The target, an ABM domain-containing protein from Actinomycetes, has the sequence: MSVQIVRFRTSPEQATAVAEQIRAVFSAVRATAPQGMHYTALRETDQPVFTPILELSDGAENPLPSIPSAAAFRDWLPSRTGDYPVPRSCTIVGRYSA

The starting binder, a 119-residue nanobody (VHH), has the sequence: EVQLVESGGGLVQPGGSLTLSCAASGSISSLFAMAWYRQAPGKKRELVAGIFNDGSLNYMDSVKGRFTISRDNAKNSVYLQMNSLRAEDTAVYYCAAVRIVGGRASDYWGQGTLVTVSS

Backbone model:
């Protein structure tokens, strides 16, 4: 199991467009139905700050580079952020699901 | 419904050049991006170059300075000019398009065109 998290900020003017593109990417991910992945994208309620979270099962490859809309979004995004999104590896210290 | 037809693949010597073409037809007014991918035998398909509807471009590092992506809007076509070709560029090259309508993205693929770089 690997977990990667990215956090980035956009301008307030571009936040709605970025959220719409994320929703479009998730529609393509659902249509592709990759295995061994849990994928969530968050936006802070009051800030144009986004946090995609990617979990991959052991042995699973990251499918996003081979999904055209996901790759296009990743390449499109840097022109709309104040910083370059950099993935950070994470360790799970706790989880509960109901 | 977007159809993509690639052409221009073939056999070329190292150091040579090829131009790949991708003609798009169908519901193309909503295309957000077009791109070239490649897949060598036994390897993962990888993004080579992309062009967005606003004209901005992106390239993988290993092809920067050698490959150029361009678009002819009158012909609804995207081109990949490949110069200084190397054996490592041997692959099937695929055109891809991203259509976005109503907050949904649809991804389309062409059938591929083979590029072989060999003496």
């Amino acid at each position: 199991m690997s977990v990667q998290i990215v956090r980035f900020r956009t301008s307030p003017e571009q936040a709605t467009a970025v959220a719409e593109q994320i929703r479009a990417v998730f529609s393509a991910v659902r249509a592709t139905a990759p295995q061994g992945m849990h994928y969530t994208a968050l936006r802070e309620t009051d800030q144009p700050v986004f946090t995609p979270i990617l979990e991959l099962s052991d042995g699973a490859e990251n499918p996003l580079p081979s999904i055209p809309s996901a790759a296009a979004f990743r390449d499109w995004l840097p022109s709309r952020t104040g910083d370059y999104p950099v993935p950070r590896s994470c360790t799970i210290v706790g989880r509960y699901s109901a | 419904e977007v159809q993509l037809v690639e052409s221009g693949g073939g056999l070329v010597q190292p150091g040579g050049s090829l131009t790949l073409s991708c003609a798009a037809s169908g519901s193309i007014s909503s295309l957000f991006a077009m791109a070239w991918y490649r897949q060598a035998p036994g390897k993962k398909r990888e993004l080579v170059a992309g062009i967005f509807n606003d004209g901005s471009l992106n390239y993988m590092d290993s092809v920067k300075g050698r490959f150029t992506i361009s678009r002819d809007n009158a012909k609804n076509s995207v081109y990949l000019q490949m110069n200084s070709l190397r054996a490592e560029d041997t692959a099937v090259y695929y055109c891809a398009a991203v259509r976005i309508v109503g907050g949904r993205a649809s991804d389309y693929w062409g059938q591929g065109t083979l590029v072989t770089v060999s003496s």

Residues are numbered sequentially along each chain, not by an antibody scheme. All structures and outcomes here are computational predictions, not measurements.

The site is mostly helical and draws on two stretches of the target, E20 to A28 and E61 to R80. Binder Y37, A96, V98, D107 and W109 gather around target P68, while another part of CDR3 lies along target A24 and S27. CDR1 and CDR2 cover target A72, D75 and W76, and framework K44 pairs with target E61. Each variant is made from, and compared with, the best design so far, called the incumbent.

## Variant 1: A105V

Binder A105, in CDR3, rests against target A24 and hydrogen-bonds through its backbone to target S27. If A105V is applied, predicted binding drops sharply, and the starting design remains the incumbent. No reliable bound arrangement emerges. The branched valine may be too bulky where the loop runs close to the helix.

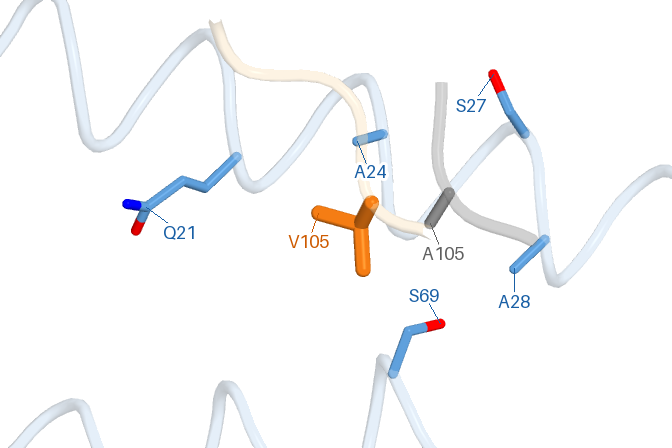
A105V, with the old side chain in gray, the new one in orange, and target Q21, A24, S27, A28 and S69 in blue. These views use one predicted model apiece and draw its polar contacts as dashes; the description keeps to bonds found in a majority of the models.

## Variant 2: G103D

Binder G103, in CDR3, only grazes target R23, A24 and S27. With G103D, the predicted affinity rises, and this variant becomes the incumbent. D103 makes a backbone-to-backbone hydrogen bond with target A24. Because that bond does not use the carboxylate, the gain may come from steadying the loop by replacing a flexible glycine.

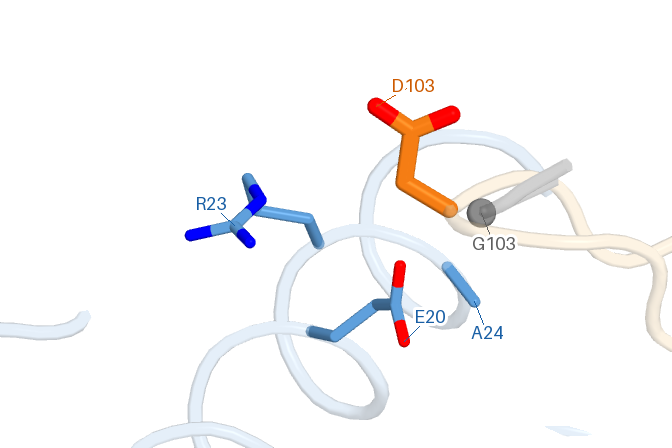
G103D beside target E20, R23 and A24.

## Variant 3: V98T

Binder V98, in CDR3, sits against target P68 and S69. Carrying V98T, the binder forms a modelled interaction weaker than the incumbent's, so valine stays. T98 touches S69 and hydrogen-bonds to its backbone, but leaves P68, and binder K44 loses its packing against target E61. Burying a hydroxyl here may cost more than the new bond repays.

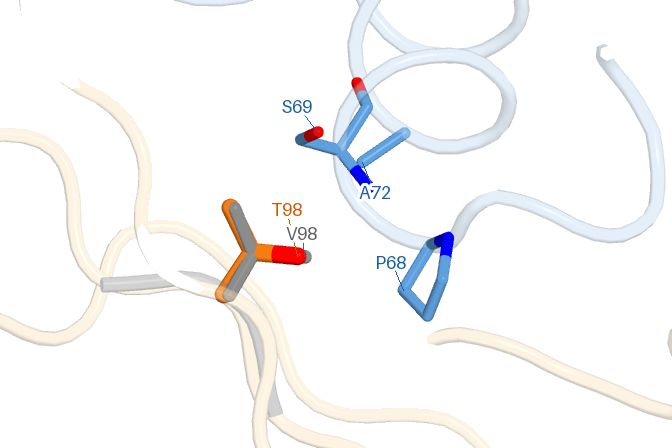
V98T with target P68, S69 and A72.

## Variant 4: R104K

The swap R104K keeps the positive charge of a CDR3 residue that, in the incumbent, only brushes target A24 and S27. This binder is predicted to bind about as strongly as the incumbent, and the swap is not kept. Lysine makes the same glancing contacts, which suggests that neither side chain contributes much.

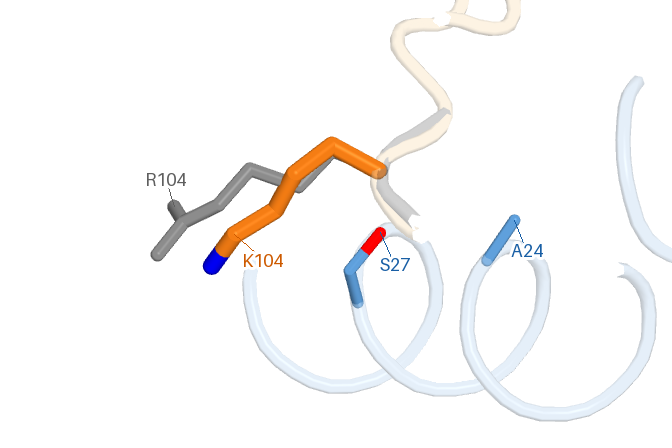
R104K near target A24 and S27.

## Variant 5: D107V

Binder D107, in CDR3, lies against target P68 and S69 and hydrogen-bonds to both the backbone and the side chain of S69. With D107V, the modelled binder appears to hold the target far less tightly, so aspartate stays. The variant cannot be placed with confidence. A likely cause is that valine's side chain can make neither hydrogen bond.

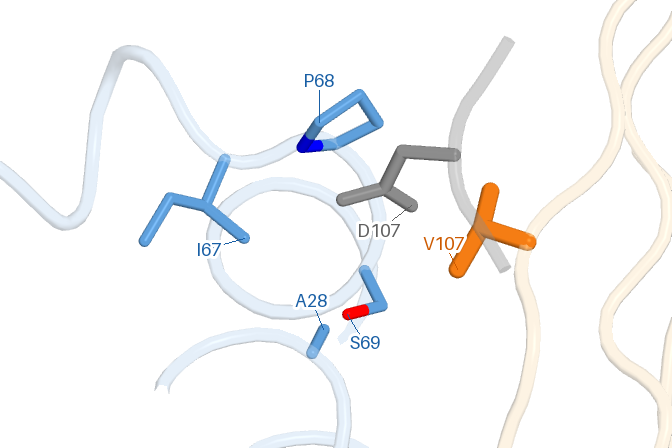
D107V with target A28, I67, P68 and S69.

## Variant 6: A105V

A105V is now made in the binder carrying G103D, where A105 still touches target A24 and bonds to target S27. If the swap is applied here, computed binding falls steeply, and the incumbent stands. Again there is no dependable pose, so D103 apparently does nothing to make room for valine.

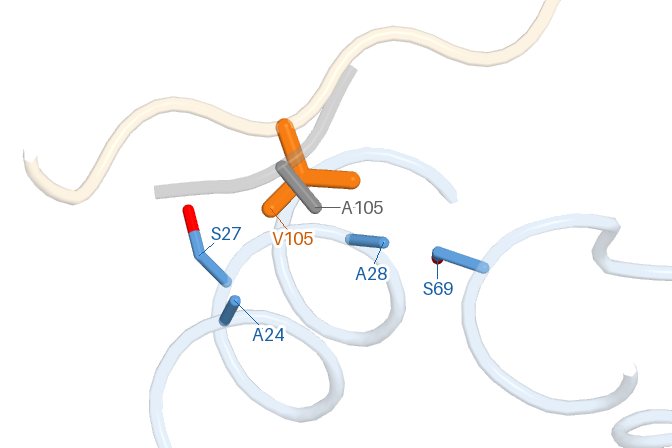
A105V beside target A24, S27, A28 and S69.

## Variant 7: D103S

Binder D103 shares a backbone hydrogen bond with target A24. With D103S, which removes the charge, the predicted affinity stays about where it was, and D103 is retained. Serine keeps the bond and also leans on target R23. This supports the inference that the earlier gain does not depend on a negative charge.

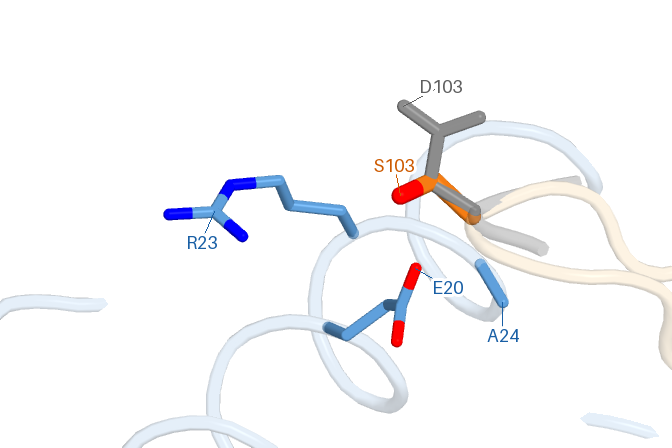
D103S with target E20, R23 and A24.

## Variant 8: D107R

D107R puts a long, positive side chain in place of the binder aspartate that touches target P68 and bonds to target S69. Carrying it, the binder is expected to interact far more weakly than the incumbent, and the swap is dropped. No trustworthy pose results. Arginine cannot accept hydrogen bonds as a carboxylate does, and it may also crowd the site.

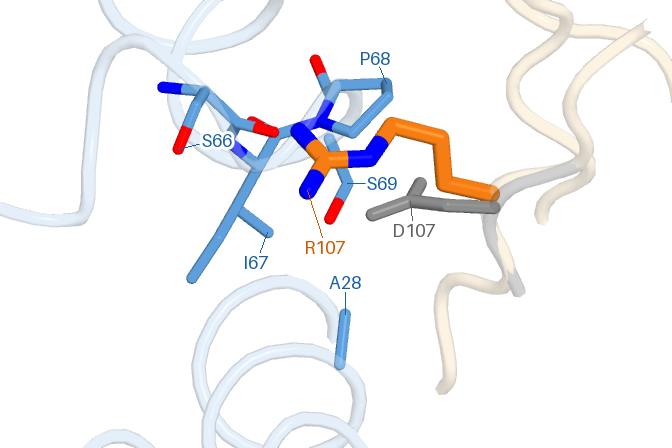
D107R laid onto the earlier design's pose, with target A28, S66, I67, P68 and S69.

## Variant 9: D107I

D107I offers a branched hydrocarbon where the binder's aspartate meets target P68 and S69. This binder is computed to bind far more weakly than the incumbent, which stays. Its placement on the target is uncertain. As with valine, nonpolar surface seems to be no substitute for the hydrogen bonds to S69.

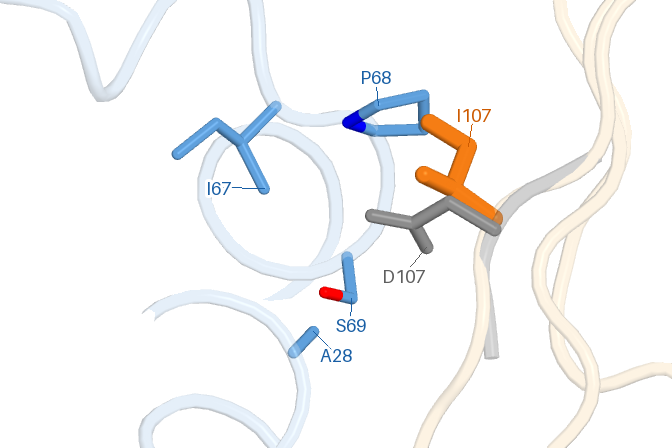
D107I laid onto the earlier design's pose, with target A28, I67, P68 and S69.

## Variant 10: F52I

Binder F52, in CDR2, presses against target A72, D75 and W76. With F52I, the binder appears in the prediction to grip the target more tightly, and the incumbent now carries G103D and F52I. Isoleucine touches the same residues, while in CDR3 binder D103 gains a salt bridge to target R23. The smaller side chain may let the binder settle slightly differently, though the local contacts do not explain the gain.

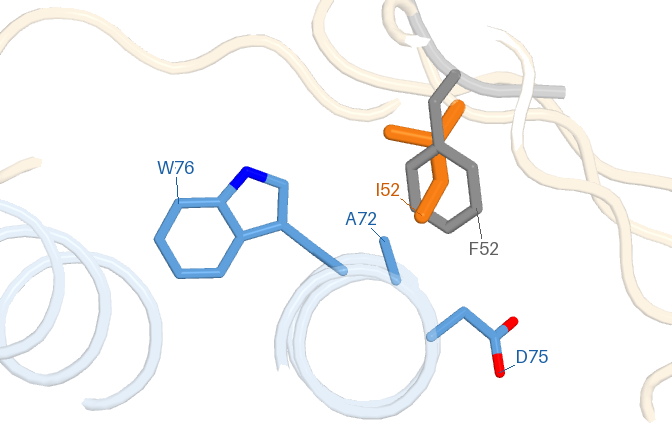
F52I against target A72, D75 and W76.

## Variant 11: A96L

Binder A96, at the base of CDR3, touches target P68. If A96L is applied, predicted binding goes down by a wide margin, and alanine is kept. The complex has no well-defined pose. With binder Y37, V98 and W109 already around P68, there is probably no room for leucine.

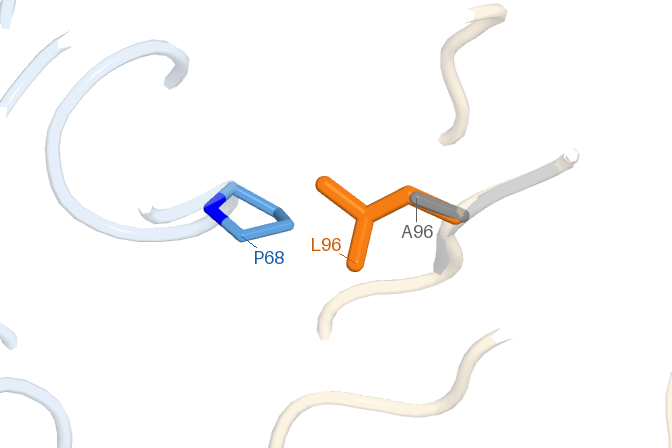
A96L laid onto the earlier design's pose, with target P68.

## Variant 12: D103E

Binder D103 now has both the salt bridge to target R23 and the backbone bond to target A24. With D103E, the computed affinity is essentially unchanged, and D103 stays. The longer glutamate keeps the salt bridge and lies against target E20 and R23, but loses the backbone bond and brings its charge near the negative E20. These gains and costs plausibly cancel.

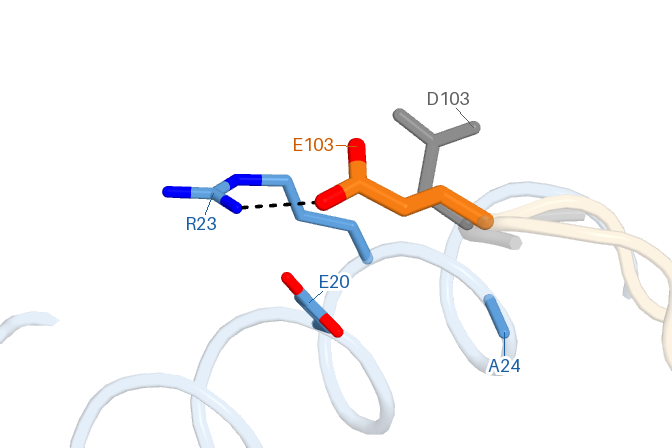
D103E beside target E20, R23 and A24.

## Variant 13: D107N

D107N replaces the binder carboxylate that bonds to target S69, beside P68, with a neutral amide of similar shape. Carrying this swap, the binder forms a predicted interaction far weaker than the incumbent's, and aspartate remains. N107 makes no consistent contact with the target. Size and polarity alone therefore seem insufficient, which points to a need for the carboxylate itself.

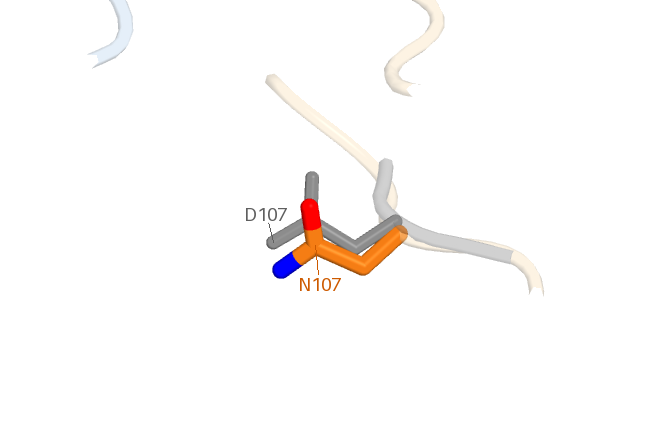
D107N, with the old binder laid onto the new pose and no target residue close enough to be drawn.

## Variant 14: F32Y

F32Y adds a hydroxyl to the CDR1 ring that rests on target A72 and W76. This binder is predicted to bind more weakly than the incumbent, so phenylalanine stays. Tyrosine has the same partners, and the contacts leave the loss unexplained. One possibility is that the hydroxyl gives up water without finding a new hydrogen bond.

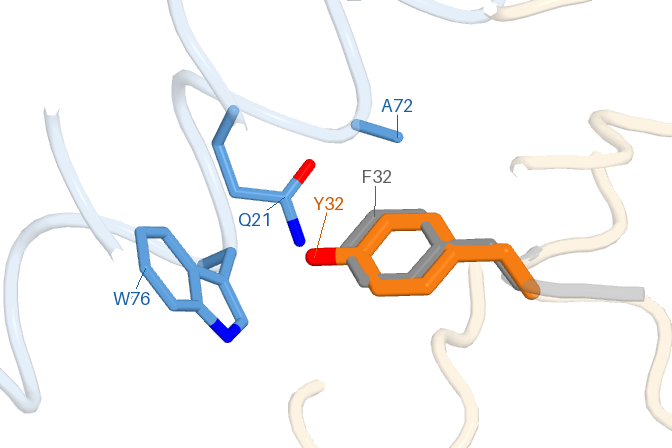
F32Y with target Q21, A72 and W76.

## Variant 15: V98A

V98A shortens the binder side chain that touches target P68 and S69. With this swap, the modelled binder appears to hold the target about as tightly, and the incumbent is unchanged. A98 reaches only S69, and binder D103 loses its salt bridge to target R23. Since alanine also gives up P68, threonine's penalty more likely reflects its polarity than that lost contact.

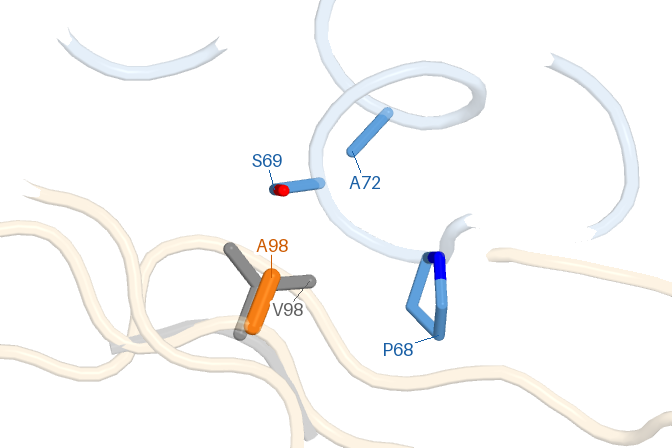
V98A near target P68, S69 and A72.

## Variant 16: D107V

D107V is made again, now alongside F52I, with binder D107 still touching target P68 and bonded to target S69. If it is applied, expected binding falls far below the incumbent's, and the swap is discarded. Once more no credible pose forms, suggesting that the CDR2 change cannot offset the loss of the carboxylate.

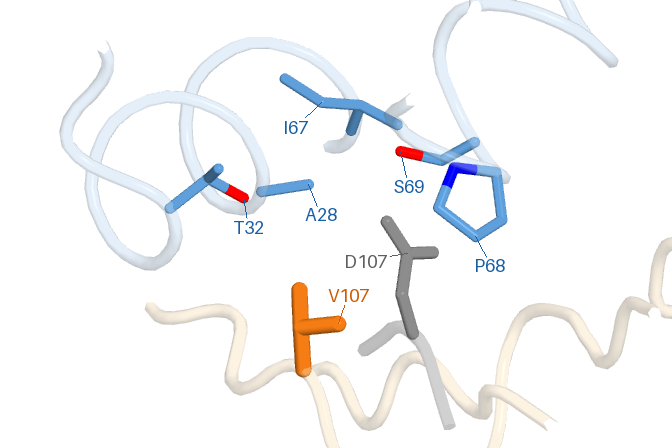
D107V with target A28, T32, I67, P68 and S69.

## The best design and what the target favors

The best design carries G103D and F52I and is predicted to bind far better than the start. Its sequence is: EVQLVESGGGLVQPGGSLTLSCAASGSISSLFAMAWYRQAPGKKRELVAGIINDGSLNYMDSVKGRFTISRDNAKNSVYLQMNSLRAEDTAVYYCAAVRIVGDRASDYWGQGTLVTVSS

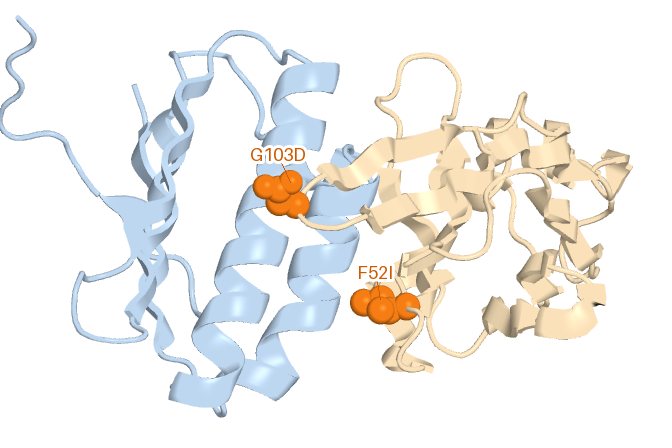
The whole final complex, with the target in pale blue, the binder in pale orange, and the side chains from G103D and F52I as orange spheres.

The final interface is confidently predicted and centers on target P68 and S69. There the predictions most clearly favor aspartate at binder position 107, where valine, isoleucine, arginine and even asparagine all carry large penalties. Binder Y37 and W109 help enclose P68, while binder K44, D54 and N58 make polar links to target E61, R80 and D75, respectively. These five positions are not varied, so their importance is untested.

Over target A72 and W76, the predictions favor nonpolar side chains, with isoleucine ahead of phenylalanine at binder position 52 and phenylalanine ahead of tyrosine at 32. Near target R23 and A24, they favor aspartate over glycine at 103, with serine and glutamate doing about as well as aspartate. Position 104 accepts arginine or lysine, and 98 accepts valine or alanine. The changes to avoid, by these predictions, are removing the carboxylate at 107, enlarging the alanines at 96 and 105, and introducing a hydroxyl at 32 or 98.